# An antibody Fv against a Fusarium protein

A helical glutamate, ringed by an arginine and several tyrosines from the binder, distinguishes this site. The target is a Fusarium sequence annotated "Chromosome 4, complete genome", possibly one domain of a larger protein.

Target sequence: MAVITALQKYVREHVLVTWLTETFGGRDTGVWSIEELVGGKDGTWKVTSPEAITEDQQTILAEKSQPKRALTFGAKK

Starting Fv: VH: QVQLVQSGAEVKKPGSSVKVSCKASGYTFTNSYISWVRQAPGQGLEWIGGIIIRYDITNYNAKFQGRVTITVDKSTTTAYMELSSLRSEDTAVYFCARRDITGFNYGFRVWGQGTTVTVSS VL: DIQMTQSPSSLSASVGDRVTITCKASQSIYDALAWYQQKPGKAPKFLIYAADERGSGVPDRFSGSGSGTDFTLTISSLQPEDFATYFCQQYFDSPYTFGQGTKLEIK

Backbone model:
């Protein structure tokens, strides 16, 4: 049974797609899908997947969607 | 601590089948993606397929579709790869490799020692 | 299928040299790229994922870079134990595919 999760924090598409692929299998399996949230800001998503995306996972996805920090004064990539 | 231990070498005739086992320890087995990769003598690495154990989702390289079956036995924490209709070009070392599906640390982090399969008349 | 092409196919270098190995994808794979090291008779050893994230225990002389279609693995100061064949691998889409390998020989 598929579950819908609304990702309301900014997540880059490729970060989300990579995680879904490595967690649930490739897009060609048909077990997950994404679309932009209706009325949401850029980089917010409606995700259909075998299990809900947990709050901890959502936090990490958002963190990985930010520019790398630390020893650089990095712009977003 | 974390290990993948594979079954021993096999010598097979063309047209037969081989089933290689991969016993996992040191991880929660159901948190694993187990993949099978082969390497013909002096050649590169070729992905065969894998299984996301928790969801029972298999995927196969189309090159092997119809000849390969990947299964698991959760009670023995063992994955299997069976390749049928063997040909001489299936002679290779067959590796199993593991990735944890619960995190964000991608890549095949743990590999079995390899199983040599020789197909000859 | 996404083709992964490595360059060069082989190279020779001296201990202490900086070496660079490249990997090109036939379409964008973003940063879904891993590097492995393989010594003769052994299983591959994981080095890098996400193009530039080193695995635990991997010496910091190994670094990766790139995104999209063009990727590099750099060994900043070559050591005798770095003699091996190096493979890139994309995990963006099925089937997962490896580059043909780069054999690094130490002079």

Numbering runs sequentially along each chain. Binder residues carry VH or VL, and unprefixed residues, such as that glutamate, E22, belong to the target. All structures and outcomes here are computed predictions, with no binding measurements behind them. Each design is compared with the parent sequence, the best one so far.

## The D28 edge and the E22 helix

If the VL S94A variant were made, would it lose grip on the target? No, its predicted grip stays about the same. This CDR-L3 serine only grazes D28, and alanine makes no lasting contact, so the hydroxyl seems dispensable. The parent sequence keeps serine.

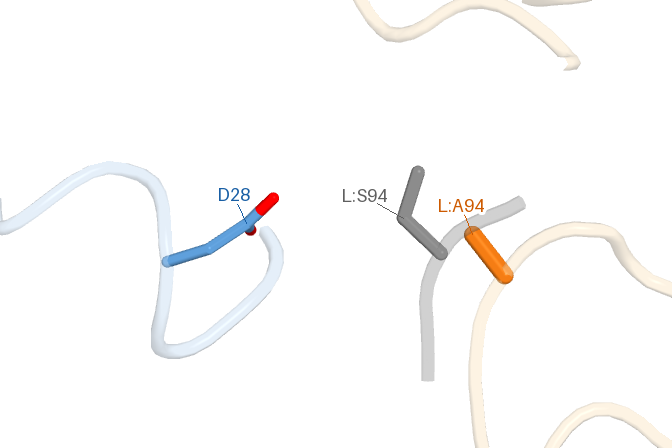
VL S94A near D28, with the old side chain gray, the new one orange and the target blue. The close-ups each come from a single predicted structure, whose polar contacts are dashed; the text follows the consensus of the predictions, so the two can differ.

Does VH R99K favour binding or disfavour it? The prediction strongly disfavours it. This CDR-H3 arginine lies against E22, forms a salt bridge with it and hydrogen-bonds to its backbone. The lysine variant cannot be placed reliably. Since lysine keeps the charge, arginine's reach and branched hydrogen-bonding group probably matter too.

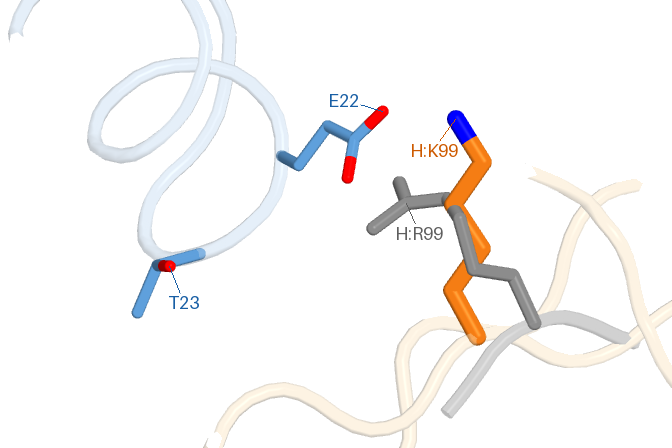
VH R99K with E22 and T23.

What consequence does VH Y106F have for binding? Predicted binding becomes weaker. The CDR-H3 tyrosine rests against T18, W19 and E22, whereas phenylalanine meets only W19 and E22. The hydroxyl apparently helps the side chain reach the polar T18.

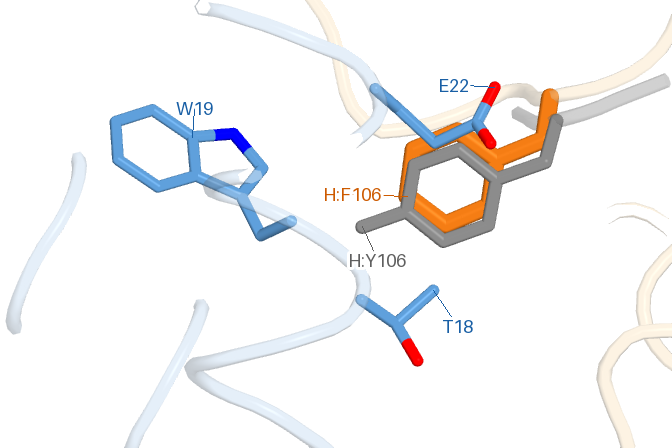
VH Y106F with T18, W19 and E22.

## The E51 loop and the helical face

Would a VH R54K variant lose grip on the target? Yes, its grip is predicted to loosen. The CDR-H2 arginine forms a salt bridge with E51, and with lysine the binding position becomes uncertain. Charge alone seems insufficient to preserve the arrangement in this parent sequence.

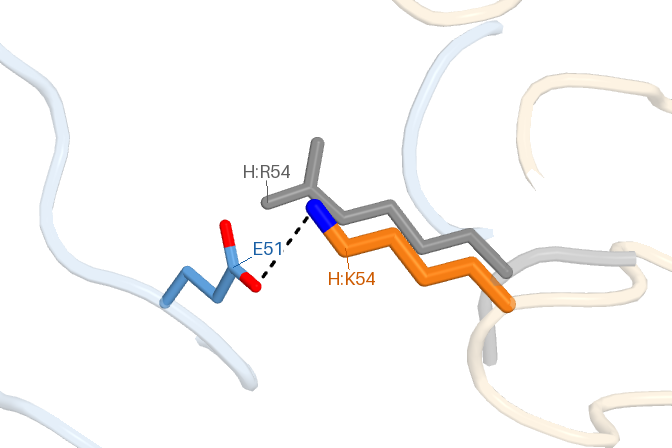
VH R54K with E51.

Do VH F104W, VH Y106W and VL Y91F together favour binding or disfavour it? They disfavour it heavily in the model. In the parent sequence, VH F104 of CDR-H3 nestles among W19, Q57, I60, L61 and K64, while VH Y106 and VL Y91 of CDR-L3 both cover T18 and E22. The variant has no dependable placement. The tryptophans may be too bulky, or the lost hydroxyls may matter, but these causes cannot be separated.

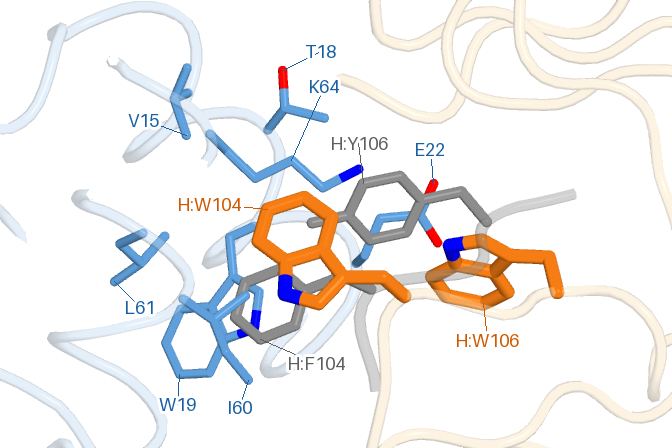
VH F104W and VH Y106W with target residues including T18, W19, E22, I60, L61 and K64.

What do VH Y106F, VL F92Y and VL S94A do to binding? Computed binding weakens. VH F106 again misses T18, VL A94 loses the faint touch on D28, and VL position 92 in CDR-L3 trades a glancing contact with T21 for one with T18. Given its effect alone, VH Y106F is the likeliest cause.

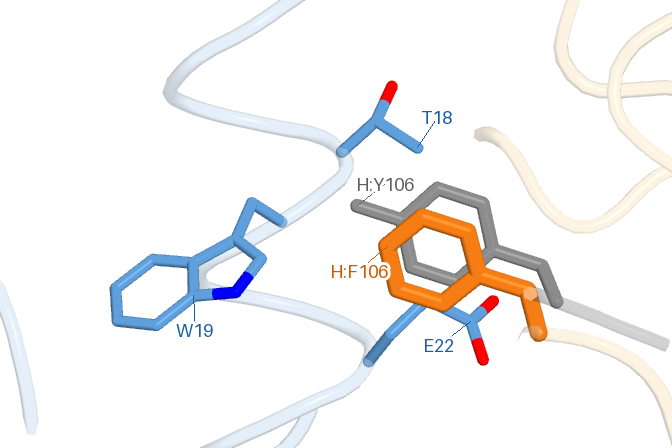
VH Y106F beside T18, W19 and E22.

## Around V31, E22 and W19

If the VH I57V variant were made, would it lose grip? No, its modelled grip tightens, and it becomes the parent sequence. The CDR-H2 isoleucine leans on V31, while the shorter valine leans on T29. Trimming a carbon while keeping a branched, nonpolar side chain may let the loop settle more comfortably.

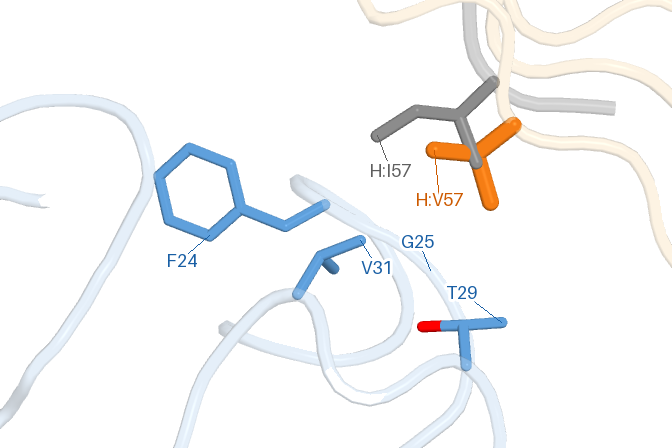
VH I57V with F24, G25, T29 and V31.

Does VH R99Y favour binding or disfavour it? It is predicted to disfavour it severely. Tyrosine cannot replace the salt bridge to E22, and no trustworthy complex emerges. Together with the lysine result, this suggests that the position needs both arginine's charge and its shape.

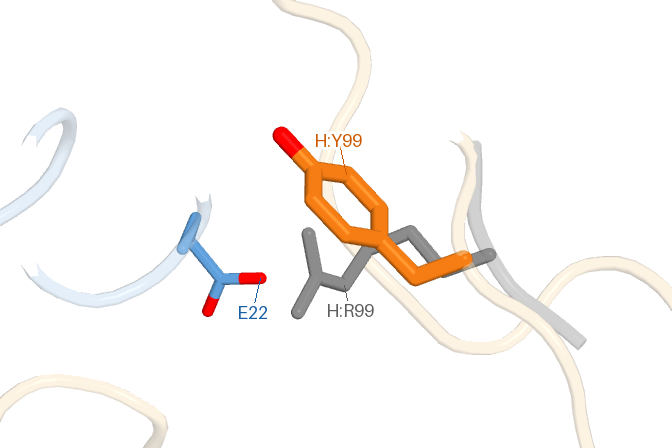
VH R99Y with E22.

What consequence does VH I101V have for binding? Binding is expected to weaken. Both side chains at this CDR-H3 position merely brush E22 and T23, so the contacts do not explain the loss.

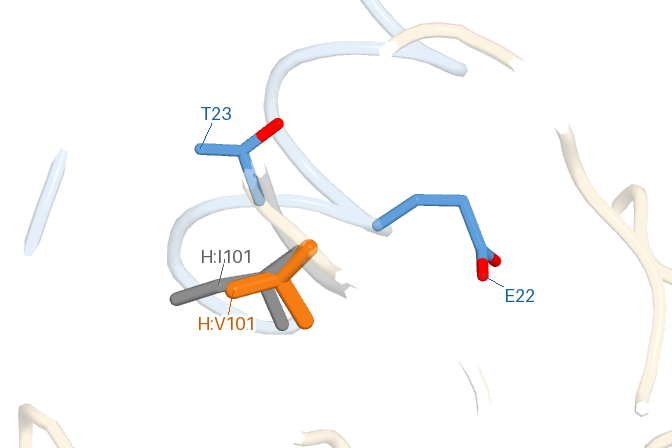
VH I101V with E22 and T23.

Would a design with VH I52A, VH F104E and VL Y30S lose grip? Yes, its predicted grip loosens greatly, and its placement is unclear. The substitutions shorten the CDR-H2 side chain against F24, put a charge where phenylalanine meets W19, I60 and L61, and remove the CDR-L1 ring beside H14. Burying a carboxylate among nonpolar groups is usually costly, though any of these changes could contribute.

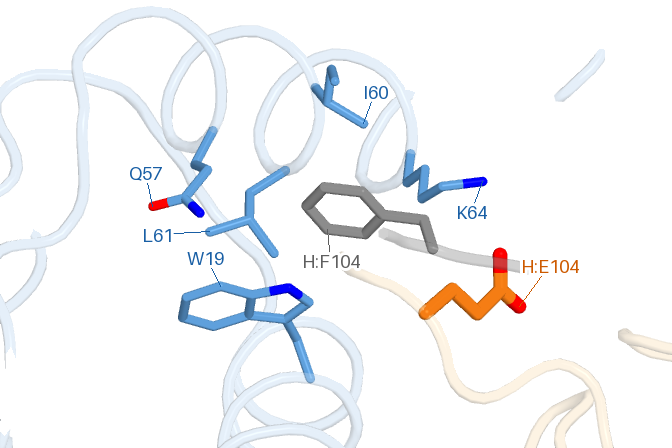
VH F104E, laid onto the earlier design's pose, with W19, Q57, I60, L61 and K64.

## CDR-H2 and the loops around it

Do VH R54K, VH D56G and VH F108L favour binding or disfavour it? The prediction favours them, and all three enter the parent sequence. VH R54, which by now only skims E51, gives way to a lysine that forms a salt bridge with it. VH I52 gains T23 and G25, and VH V57 gains V31.

Neither VH position 56 in CDR-H2 nor VH position 108 in CDR-H3 holds the target, before or after. Because VH R54K alone does worse in the starting sequence, its effect appears to depend on context. Glycine's flexibility or the smaller leucine may reseat the loops, but neither is tested alone.

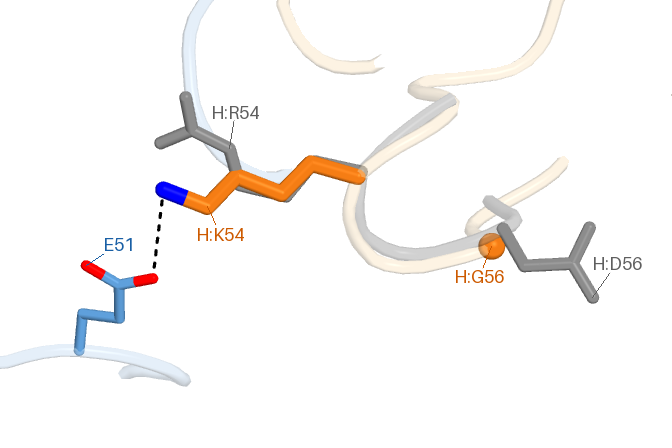
VH R54K and VH D56G with E51.

What happens to binding with VH I52G, VH K54R and VH I101T? Modelled binding becomes much weaker. Glycine gives up T23, F24 and G25, arginine fails to hold E51, and threonine grazes W19 instead of E22 and T23. The Fv shifts, parting VH Y55 from P50 and VH V57 from T29 and V31. New contacts with E22, K64 and K68 do not compensate, suggesting that CDR-H2 is an important anchor.

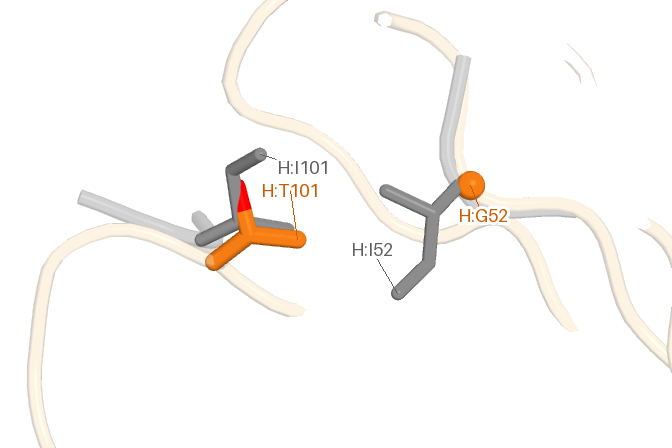
VH I52G and VH I101T, with the old binder laid onto the new pose.

If VH K54R, VH Y106P and VL Y96G were combined, would the Fv lose grip? Yes, by a wide predicted margin. Arginine keeps the E51 salt bridge, but proline loses T18 and W19, and glycine drops light CDR-L3 contacts with T21 and G26. The Fv moves, and both the VH R99 salt bridge to E22 and the VH N59 hydrogen bond to D28 disappear. Removing the aromatic rings is the more plausible cause.

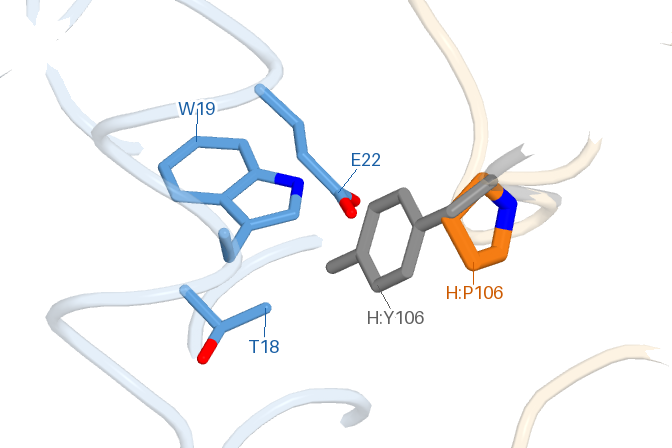
VH Y106P with T18, W19 and E22.

Do VH V57W, VH T58L and VL Y30S favour binding or disfavour it? They sharply disfavour computed binding. Tryptophan keeps T29 but exchanges V31 for G25 and G26, and leucine loses a slight touch on T29. Serine stays against H14 and adds a hydrogen bond, while VL D31 gains a salt bridge to K68. However, VH I52 loses T23 and G25, and VH Y55 no longer rests against E51. The added bulk may pry CDR-H2 out of position.

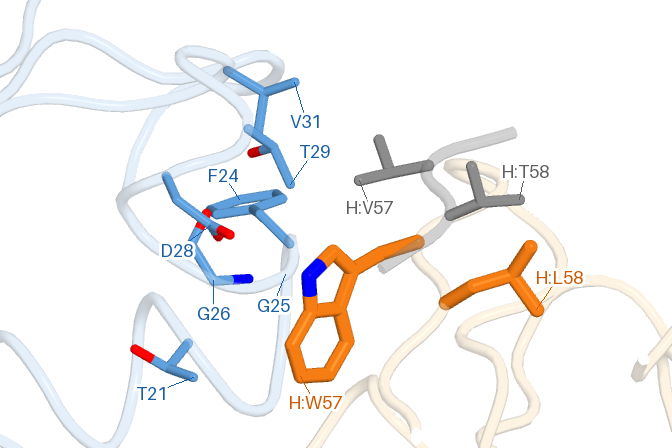
VH V57W and VH T58L with target residues including G25, G26, T29 and V31.

What consequence do VH Y55K, VH F104M and VL Y91E have? Predicted binding becomes far weaker, with no well-defined complex. Each substitution removes a contacting ring: VH Y55 lies along F24, P50 and E51 and hydrogen-bonds to E51, VH F104 fills the patch around W19, and VL Y91 covers T18 and E22. The new glutamate may also repel E22, although the individual effects are unresolved.

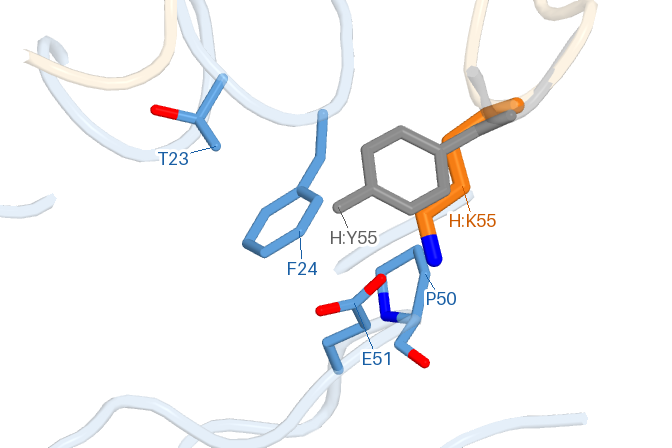
VH Y55K, laid onto the earlier design's pose, with T23, F24, P50 and E51.

## The margins of CDR-H2 and CDR-L3

Would VH T58P cost the Fv its grip? The modelled grip loosens drastically, and the Fv cannot be positioned with confidence. Threonine makes only passing contact with T29, so the cause is more likely in the backbone, where proline restricts rotation and removes a hydrogen-bond donor.

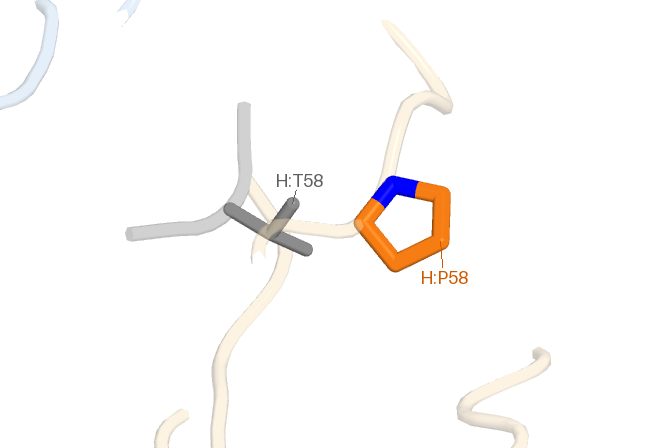
A close-up of VH T58P.

Does VL P95S favour binding or disfavour it? Neither, the prediction suggests. Neither residue at this CDR-L3 position steadily touches the target. Neighbouring VL Y96 gains packing and a hydrogen bond with E22, while VH I52 loses G25 and VH N59 loses D28 and T29. These changes may cancel, and the parent sequence keeps proline.

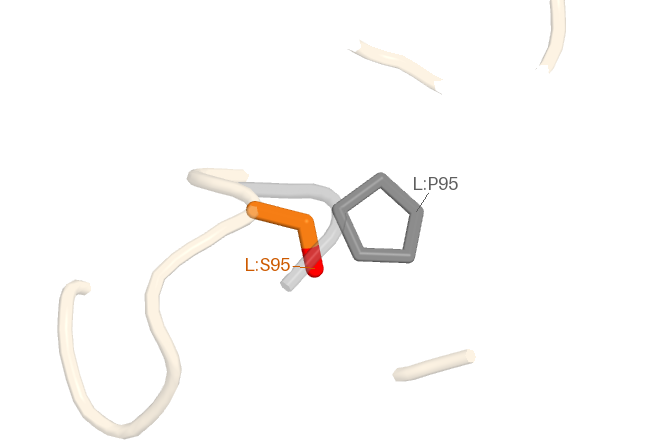
A close-up of VL P95S.

## The whole interface

The best design carries VH R54K, VH D56G, VH I57V and VH F108L. It is predicted to bind far better than the starting Fv, with moderate confidence in the modelled interface.

Final Fv: VH: QVQLVQSGAEVKKPGSSVKVSCKASGYTFTNSYISWVRQAPGQGLEWIGGIIIKYGVTNYNAKFQGRVTITVDKSTTTAYMELSSLRSEDTAVYFCARRDITGFNYGLRVWGQGTTVTVSS VL: DIQMTQSPSSLSASVGDRVTITCKASQSIYDALAWYQQKPGKAPKFLIYAADERGSGVPDRFSGSGSGTDFTLTISSLQPEDFATYFCQQYFDSPYTFGQGTKLEIK

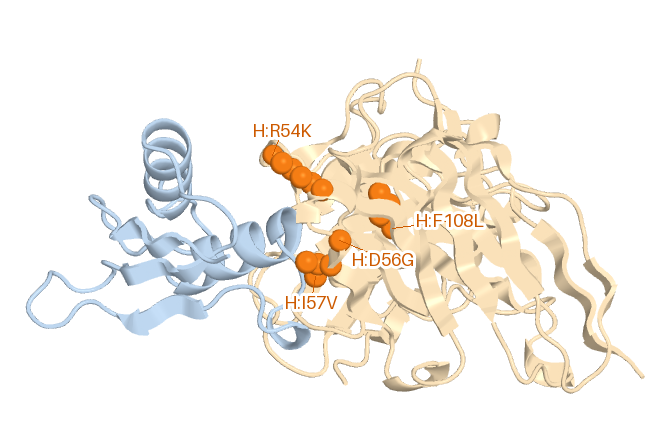
The final complex, with the target pale blue, the binder pale orange and side chains that differ from the start as orange spheres.

On the helical face, the predictions favour arginine at VH 99 for E22, flanked by tyrosines at VH 106 and VL 91. Phenylalanine at VH 104 suits W19, I60, L61 and K64, though it and VL Y91 are changed only alongside other residues. VL Y30 against H14 and VL D52 paired with K68 complete this side.

Along CDR-H2, they favour isoleucine at VH 52 against F24, tyrosine at VH 55 against F24, P50 and E51, and a compact valine at VH 57 against T29 and V31, with VH N59 hydrogen-bonding to D28. Lysine at VH 54 suits E51 in the company of VH G56, VH V57 and VH L108.

The predictions argue against replacing VH R99, removing the hydroxyl of VH Y106, shortening VH I101 or putting proline at VH 58. Combined substitutions also caution against stripping down VH I52, crowding the interface with tryptophan, and placing acidic side chains at the W19 patch or beside E22.